The target is bacterial ribose-5-phosphate isomerase B, an enzyme that interconverts ribose 5-phosphate and ribulose 5-phosphate. The site is a patch made mostly of helices and loops, and the binder is a nanobody.

Target sequence: MIALGSDHGGFALKQHIKTYLDSRGIAWKDFGCDSTESCDYPDFGAAAAKAVASGECEKGIVVCTTGIGISITANKVKGIRCALCRDVLSAELTRKHNNANMLALAGGFTGPFEAEHIVSAFLDTEFEGGRHERRVNKMMALED

Starting nanobody: EVQLVESGGGLVQAGGSLRLSCVASGIISSLYQMAWYRQPPGNERDWVATILSDLTYYADSVKGRFTVSRDNAKNTLYLQMNSLEPEDTATYYCWDFLREIWGQGTLVTVSS

Every structure and outcome here reflects a computed view of the interface, with nothing measured in a lab. Numbering is sequential along each chain, not by an antibody scheme, and all replacements are in the binder.

At the start, binder Gln33, Tyr37, Trp47 and Thr50 hydrogen-bond to the backbone of target Ala53, Ser54 and Gly55. The binder's CDR1 loop meets target Glu143 and Asp144, CDR2 reaches Lys78 and Gly79, and CDR3 extends to Asn99 and Glu133.

## Variant 1

Q: What would you expect Tyr32Leu with Ser53Gln to do to binding strength, if anything?

A: Probably weaken it greatly. Binder Tyr32 packs against target Glu143 and Asp144 and hydrogen-bonds to Glu143, while binder Ser53 hydrogen-bonds to Asp144. With both replaced, no reliable binding position emerges. Hydroxyls plausibly suit these acidic residues, but neither replacement can be blamed alone.

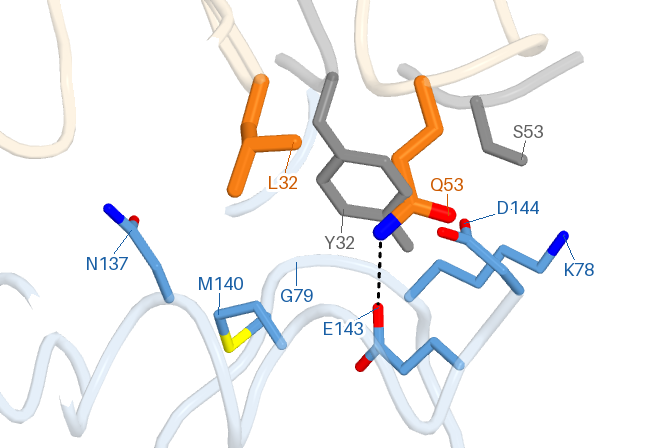
Tyr32Leu and Ser53Gln near target Glu143 and Asp144, with old side chains gray, new ones orange and target residues blue. Only one of the repeated predictions is pictured each time, with dashes for its possible hydrogen bonds; the description keeps to bonds found in a majority of the models.

## Variant 2

Q: Is Ser29Asp with Glu100Arg likely to strengthen binding?

A: Yes, likely, and both carry forward. Binder Ser29 has no consistent partner, whereas Asp29 hydrogen-bonds to target Asn137. Binder Glu100 grazes target Arg95, Asn99 and Phe127, while Arg100 sits near the positive charges of target Lys59 and Arg95, normally an unfavorable arrangement. The new hydrogen bond may help, but the credit belongs to the pair.

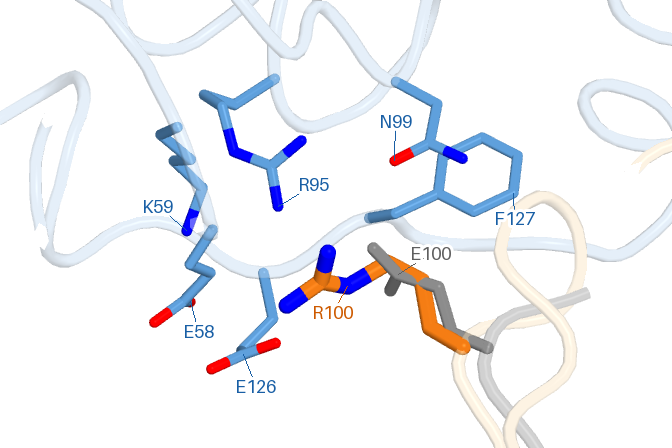
Glu100Arg with target Lys59, Arg95, Asn99 and Phe127.

## Variant 3

Q: True or false: with Ser53Val and Tyr57Phe, the nanobody is predicted to bind less well than the best design so far.

A: True, the prediction is far worse. Binder Ser53 hydrogen-bonds to target Asp144, and binder Tyr57 rests against target Ser54. The variant lacks both hydroxyls and cannot be placed with confidence. Either loss could matter on this polar surface.

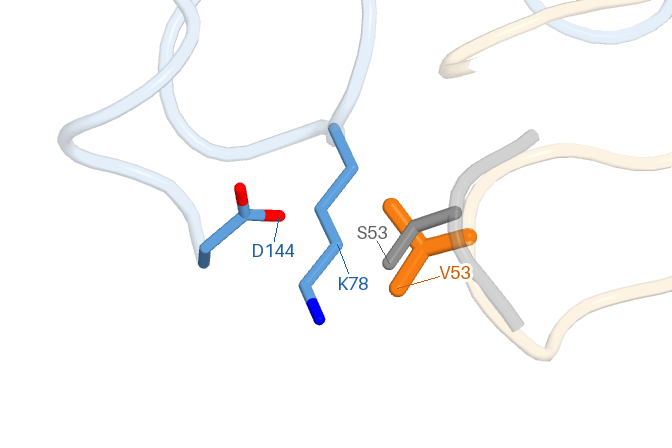
Ser53Val with target Lys78 and Asp144.

## Variant 4

Q: How would you expect Leu55Ile to affect binding, if at all?

A: It probably strengthens it, and Ile55 is kept. In CDR2, Leu55 only brushes target Lys78, and Ile55 has no lasting contact. Binder Arg100 is no longer close to target Lys59, which may ease repulsion, but binder Ser53 loses its bond to target Asp144. The contacts do not clearly explain the gain.

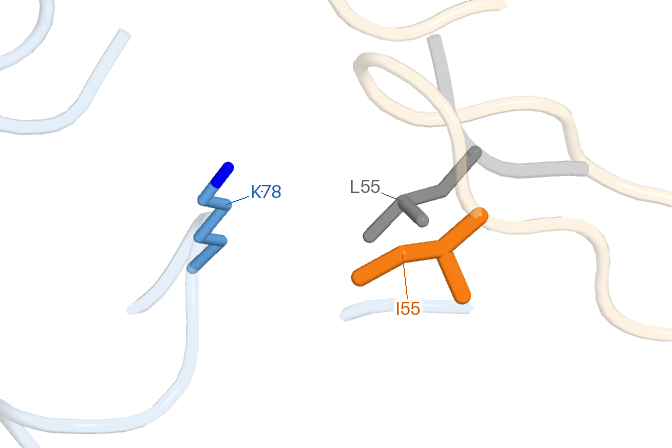
Leu55Ile with target Lys78.

## Variant 5

Q: Is Phe97Thr likely to improve binding?

A: No, it probably weakens it sharply. In CDR3, Phe97 lies against target Gly55, while Thr97 finds no steady partner. Binder Tyr37 also loses its bond to the Gly55 backbone, although binder Ser53 regains target Asp144. Glycine leaves its backbone exposed to a flat ring, and threonine is presumably too short to cover it.

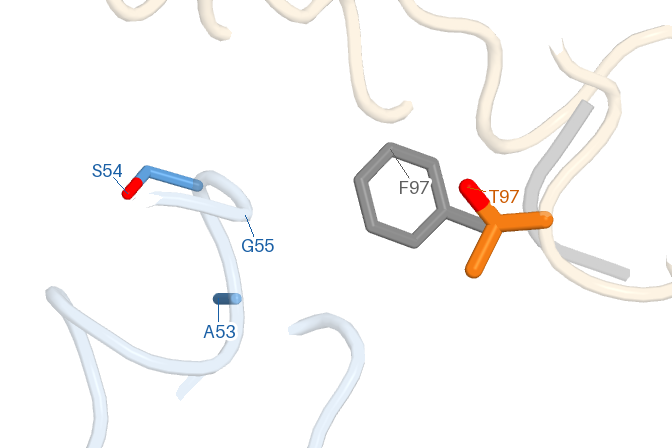
Phe97Thr with target Ala53, Ser54 and Gly55.

## Variant 6

Q: True or false: Phe97Tyr with Leu98Ile lowers predicted binding relative to the best design so far.

A: True, by a wide margin. Binder Phe97 covers target Gly55, and binder Leu98 lightly touches target Arg81, Glu133, Asn137 and Met140. The variant has no dependable modelled position. The added hydroxyl or the branch nearer the backbone may fit poorly, but their effects cannot be separated.

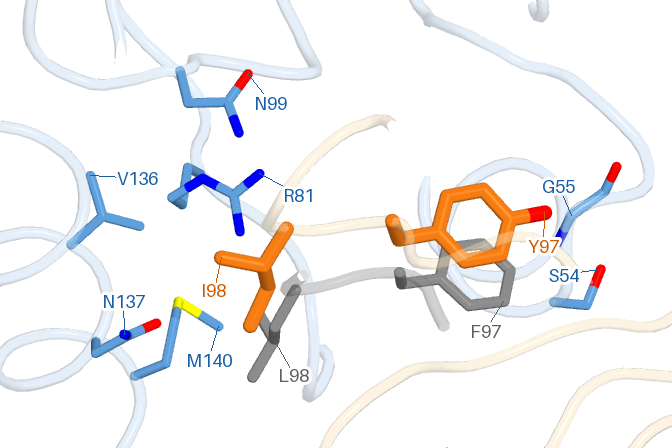
Phe97Tyr and Leu98Ile with target Gly55, Arg81, Asn137 and Met140.

## Variant 7

Q: What, if anything, should Asp54Ser do to binding strength?

A: Probably weaken it. Asp54 in CDR2 forms a salt bridge with target Lys78 in the starting design, though only a faint contact remains in the best design so far. Ser54 holds no contact. Binder Arg100 also stops packing against target Phe127, while binder Ser53 regains target Asp144. A negative charge near the lysine may help even without a close bond.

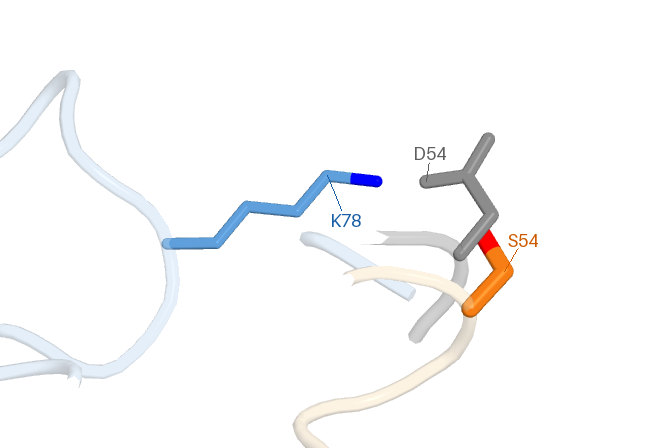
Asp54Ser with target Lys78.

## Variant 8

Q: Is Gln33Ile likely to tighten binding?

A: No, it probably loosens it a great deal. Gln33 in CDR1 hydrogen-bonds to the backbone of target Ala53, and with isoleucine the nanobody's placement becomes uncertain. A hydrocarbon side chain cannot make that bond, which suggests that the glutamine amide serves as an anchor.

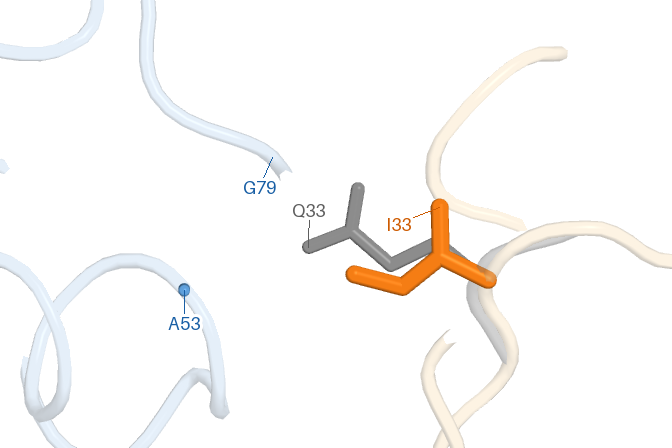
Gln33Ile, laid onto the earlier design's pose, with target Ala53 and Gly79.

## Variant 9

Q: True or false: with Leu52Thr, expected binding falls below that of the best design so far.

A: True, it is expected to fall far below. Leu52 in CDR2 nestles against target Lys78 and Gly79, whereas threonine yields no trustworthy complex. Being smaller and more polar, it probably covers the lysine's hydrocarbon stem and the neighboring backbone less well.

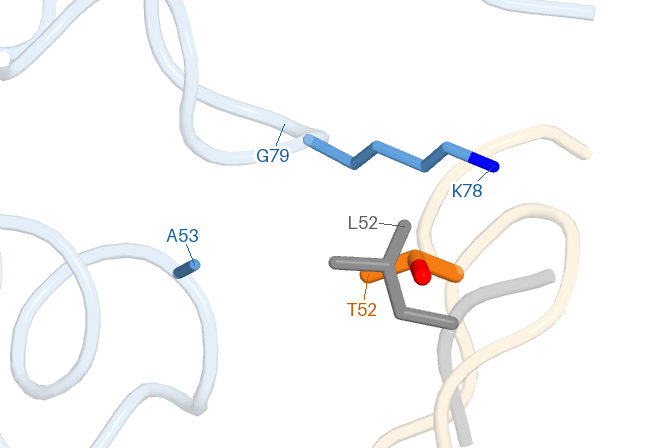
Leu52Thr with target Ala53, Lys78 and Gly79.

## Variant 10

Q: What effect on binding, if any, would you expect from Asp54Glu with Arg100Phe?

A: Probably a large loss. Binder Asp54 skims target Lys78, while the longer Glu54 keeps the charge but has no stable contact. In CDR3, Arg100 leans on target Phe127, and Phe100 settles against target Asn99 instead. Either shift could be responsible.

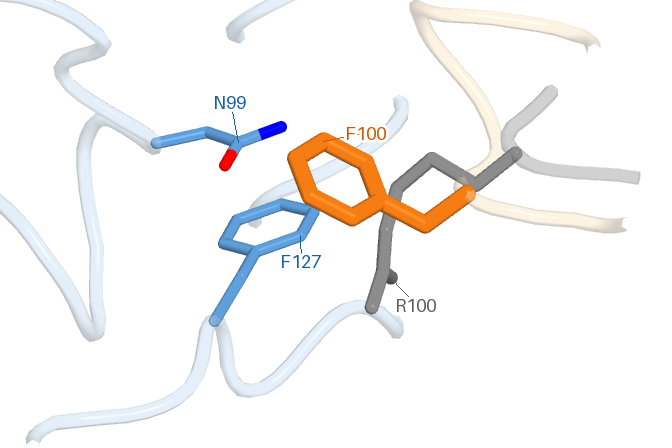
Arg100Phe with target Asn99 and Phe127.

## Variant 11

Q: Is Leu98Arg with Arg100Phe likely to strengthen binding?

A: No, it probably weakens it severely. Where binder Leu98 makes only glancing contacts, Arg98 packs against target Met140 and forms a salt bridge with target Asp144. Binder position 100 trades packing on target Phe127 for a faint touch on Asn99. Both variants containing Phe100 fare badly, which casts suspicion on it without isolating it. A new salt bridge does not guarantee a better design.

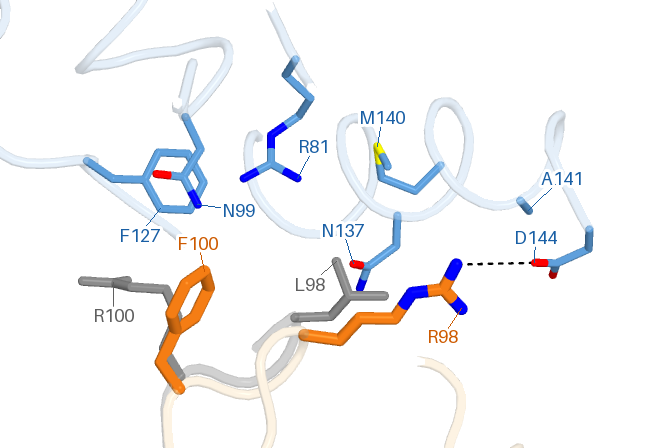
Leu98Arg and Arg100Phe with target Asn99, Phe127, Met140 and Asp144.

## Variant 12

Q: True or false: Tyr57Asn with Arg100Ser leaves modelled binding weaker than in the best design so far.

A: True, much weaker in the model. Binder Asn57 still meets target Ser54, as Tyr57 does, but binder Ser100 gives up target Phe127 and hardly reaches Asn99. Binder Arg99 gains packing and a salt bridge with target Glu133. Both new side chains are smaller, so lost surface coverage may outweigh that gain.

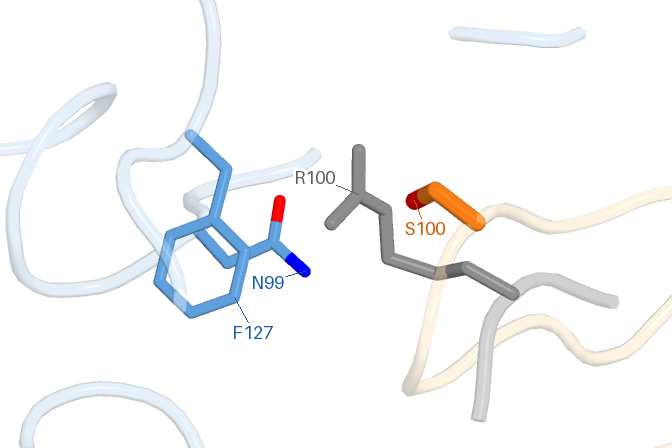
Arg100Ser with target Asn99 and Phe127.

## Variant 13

Q: What would you expect Tyr57Phe alone to do to binding, if anything?

A: Probably weaken it. Either ring rests on target Ser54. Binder Asp29, Ser53 and the Leu98 backbone gain hydrogen bonds to target Asn137, Asp144 and Asn99, respectively, while binder Arg100 loses its packing with target Phe127. The tyrosine hydroxyl seems useful, though the contacts do not show why. The decline is smaller than in variant 3, hinting that Ser53Val adds harm there.

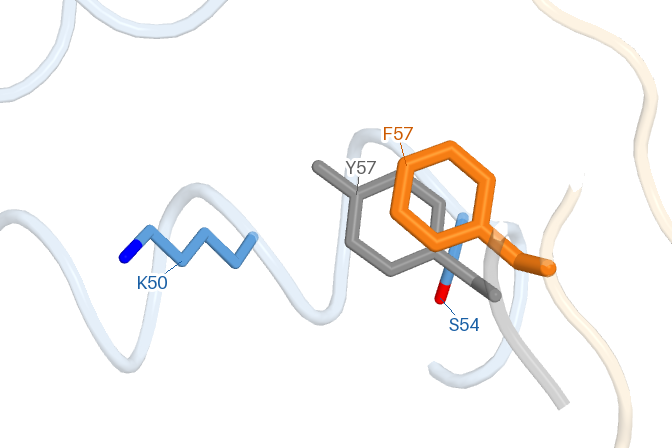
Tyr57Phe with target Lys50 and Ser54.

## Variant 14

Q: Is Tyr57Asn by itself likely to improve binding?

A: No, it probably weakens it greatly. Binder Tyr57 lies against target Ser54, and with asparagine no convincing arrangement emerges. Since phenylalanine costs less, the six-membered ring appears to matter. This replacement could account for variant 12, leaving the effect of Arg100Ser unknown.

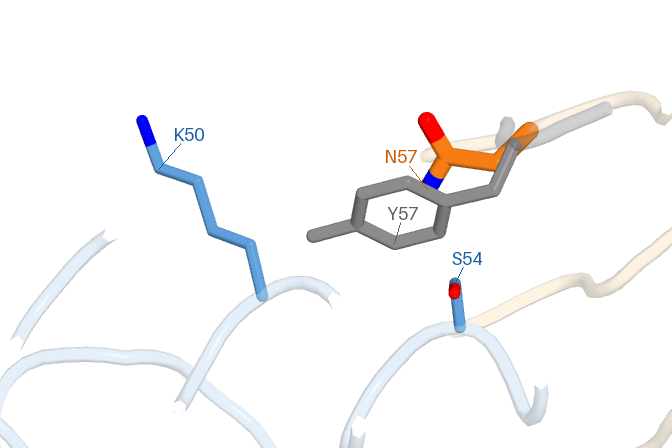
Tyr57Asn with target Lys50 and Ser54.

## Variant 15

Q: True or false: with Leu52Ile, the nanobody is predicted to bind less well than the best design so far.

A: False; it is predicted to bind better, and Ile52 is kept. Binder Leu52 contacts target Lys78 and Gly79, whereas Ile52 contacts target Ala53 and Lys78. Binder Tyr57 also gains packing against target Lys50. Threonine branches at the same point yet fares badly, so the benefit seems to need hydrophobic bulk as well as shape.

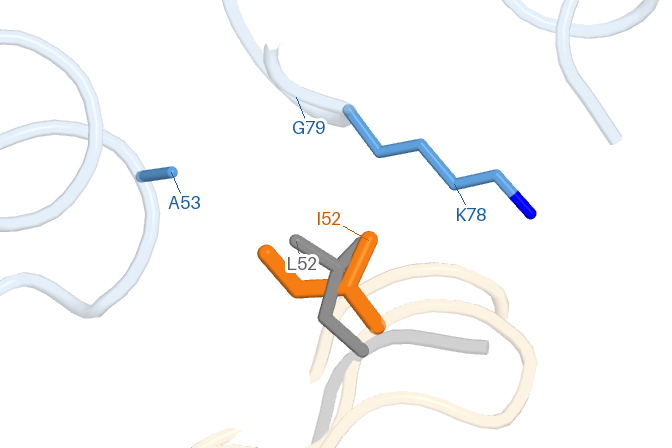
Leu52Ile with target Ala53, Lys78 and Gly79.

## Variant 16

Q: How, if at all, should Ile55Trp change binding strength?

A: It probably reduces it steeply. Binder Ile55 now just grazes target Lys78, and Trp55 packs against it. The added contact does not explain the loss, though so large a ring may disturb the way CDR2 sits.

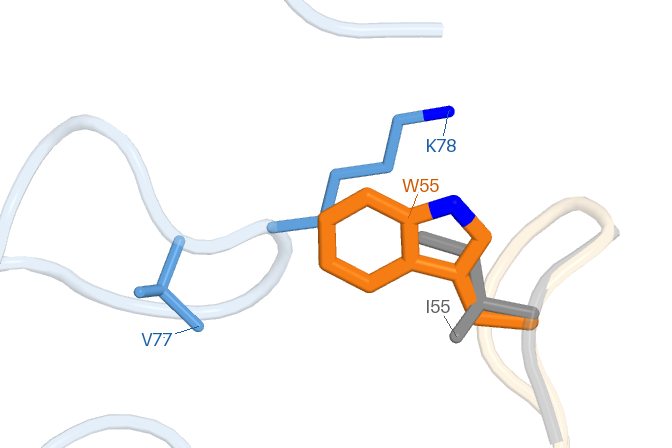
Ile55Trp with target Val77 and Lys78.

## Variant 17

Q: Is Tyr57Trp likely to strengthen binding?

A: No, it probably makes it far weaker. Binder Tyr57 spans target Lys50 and Ser54, but Trp57 keeps only Ser54. Binder Leu98 loses its packing with target Met140, and binder Arg100 approaches the like-charged target Arg95. New bonds from the binder's Leu98 backbone to target Asn99 and from binder Arg99 to target Glu133 do not compensate. The larger ring may shift the whole interface.

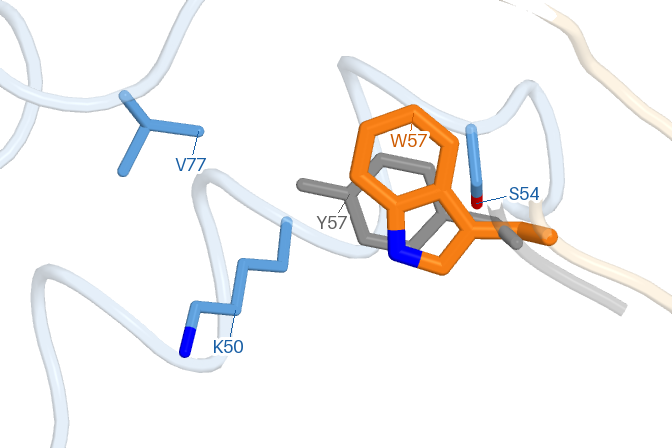
Tyr57Trp with target Lys50, Ser54 and Val77.

## Variant 18

Q: True or false: Thr50Leu puts computed binding below that of the best design so far.

A: True, far below. Thr50 in CDR2 fits against target Ser54 and hydrogen-bonds to its backbone. With leucine, the nanobody has no reliable placement. Leucine lacks the hydroxyl and is bulkier, so it may both remove a bond and crowd the contact.

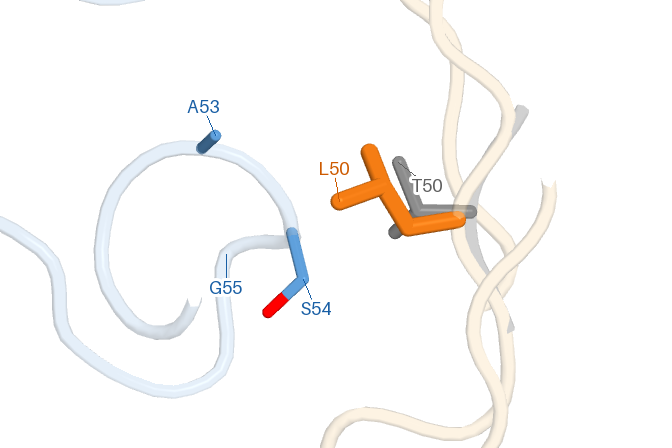
Thr50Leu, laid onto the earlier design's pose, with target Ala53, Ser54 and Gly55.

## What the predictions favor

The best design overall is variant 15, which carries Ser29Asp, Leu52Ile, Leu55Ile and Glu100Arg. It is predicted to bind far better than the start, and its interface is modelled with confidence.

Final nanobody: EVQLVESGGGLVQAGGSLRLSCVASGIIDSLYQMAWYRQPPGNERDWVATIISDITYYADSVKGRFTVSRDNAKNTLYLQMNSLEPEDTATYYCWDFLRRIWGQGTLVTVSS

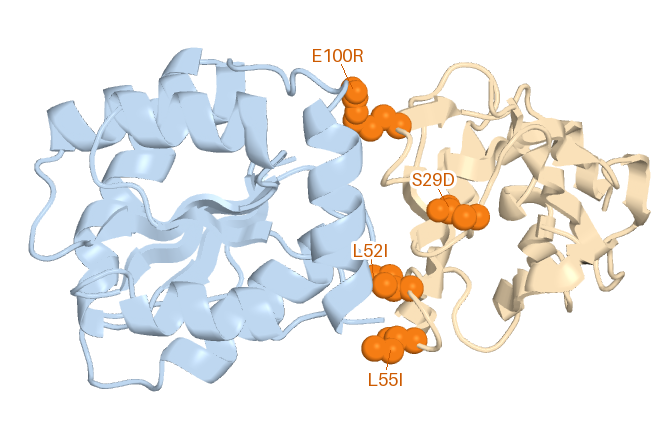
The final complex, with the target pale blue, the binder pale orange and side chains that differ from the start as orange spheres.

The predictions favor a binder that surrounds target Ala53, Ser54 and Gly55. Binder Gln33, Tyr37, Trp47 and Thr50 supply hydrogen bonds to that backbone, and Phe97 covers it with a flat ring. The framework residues Tyr37 and Trp47 are never replaced, so their role rests on contacts alone.

Beside this core, binder position 52 does best with hydrophobic isoleucine against target Ala53 and Lys78, and position 57 with tyrosine across target Lys50 and Ser54. Binder Asp54 and Ile55 are preferred despite making little direct contact.

Elsewhere the evidence comes from paired replacements and is less certain. It favors the hydroxyls of binder Tyr32 and Ser53 facing target Glu143 and Asp144, binder Leu98 on target Met140, and binder Arg100 on target Phe127. Binder Asp29 is retained, although its bond to target Asn137 is absent from the final interface.

The predictions argue against hydrocarbon side chains at binder positions 33 and 50, small polar ones at 52, 57 and 97, and tryptophan at 55 or 57. Extra contacts alone are a poor guide, and the only single replacements that help are subtle changes of shape, from leucine to isoleucine in CDR2.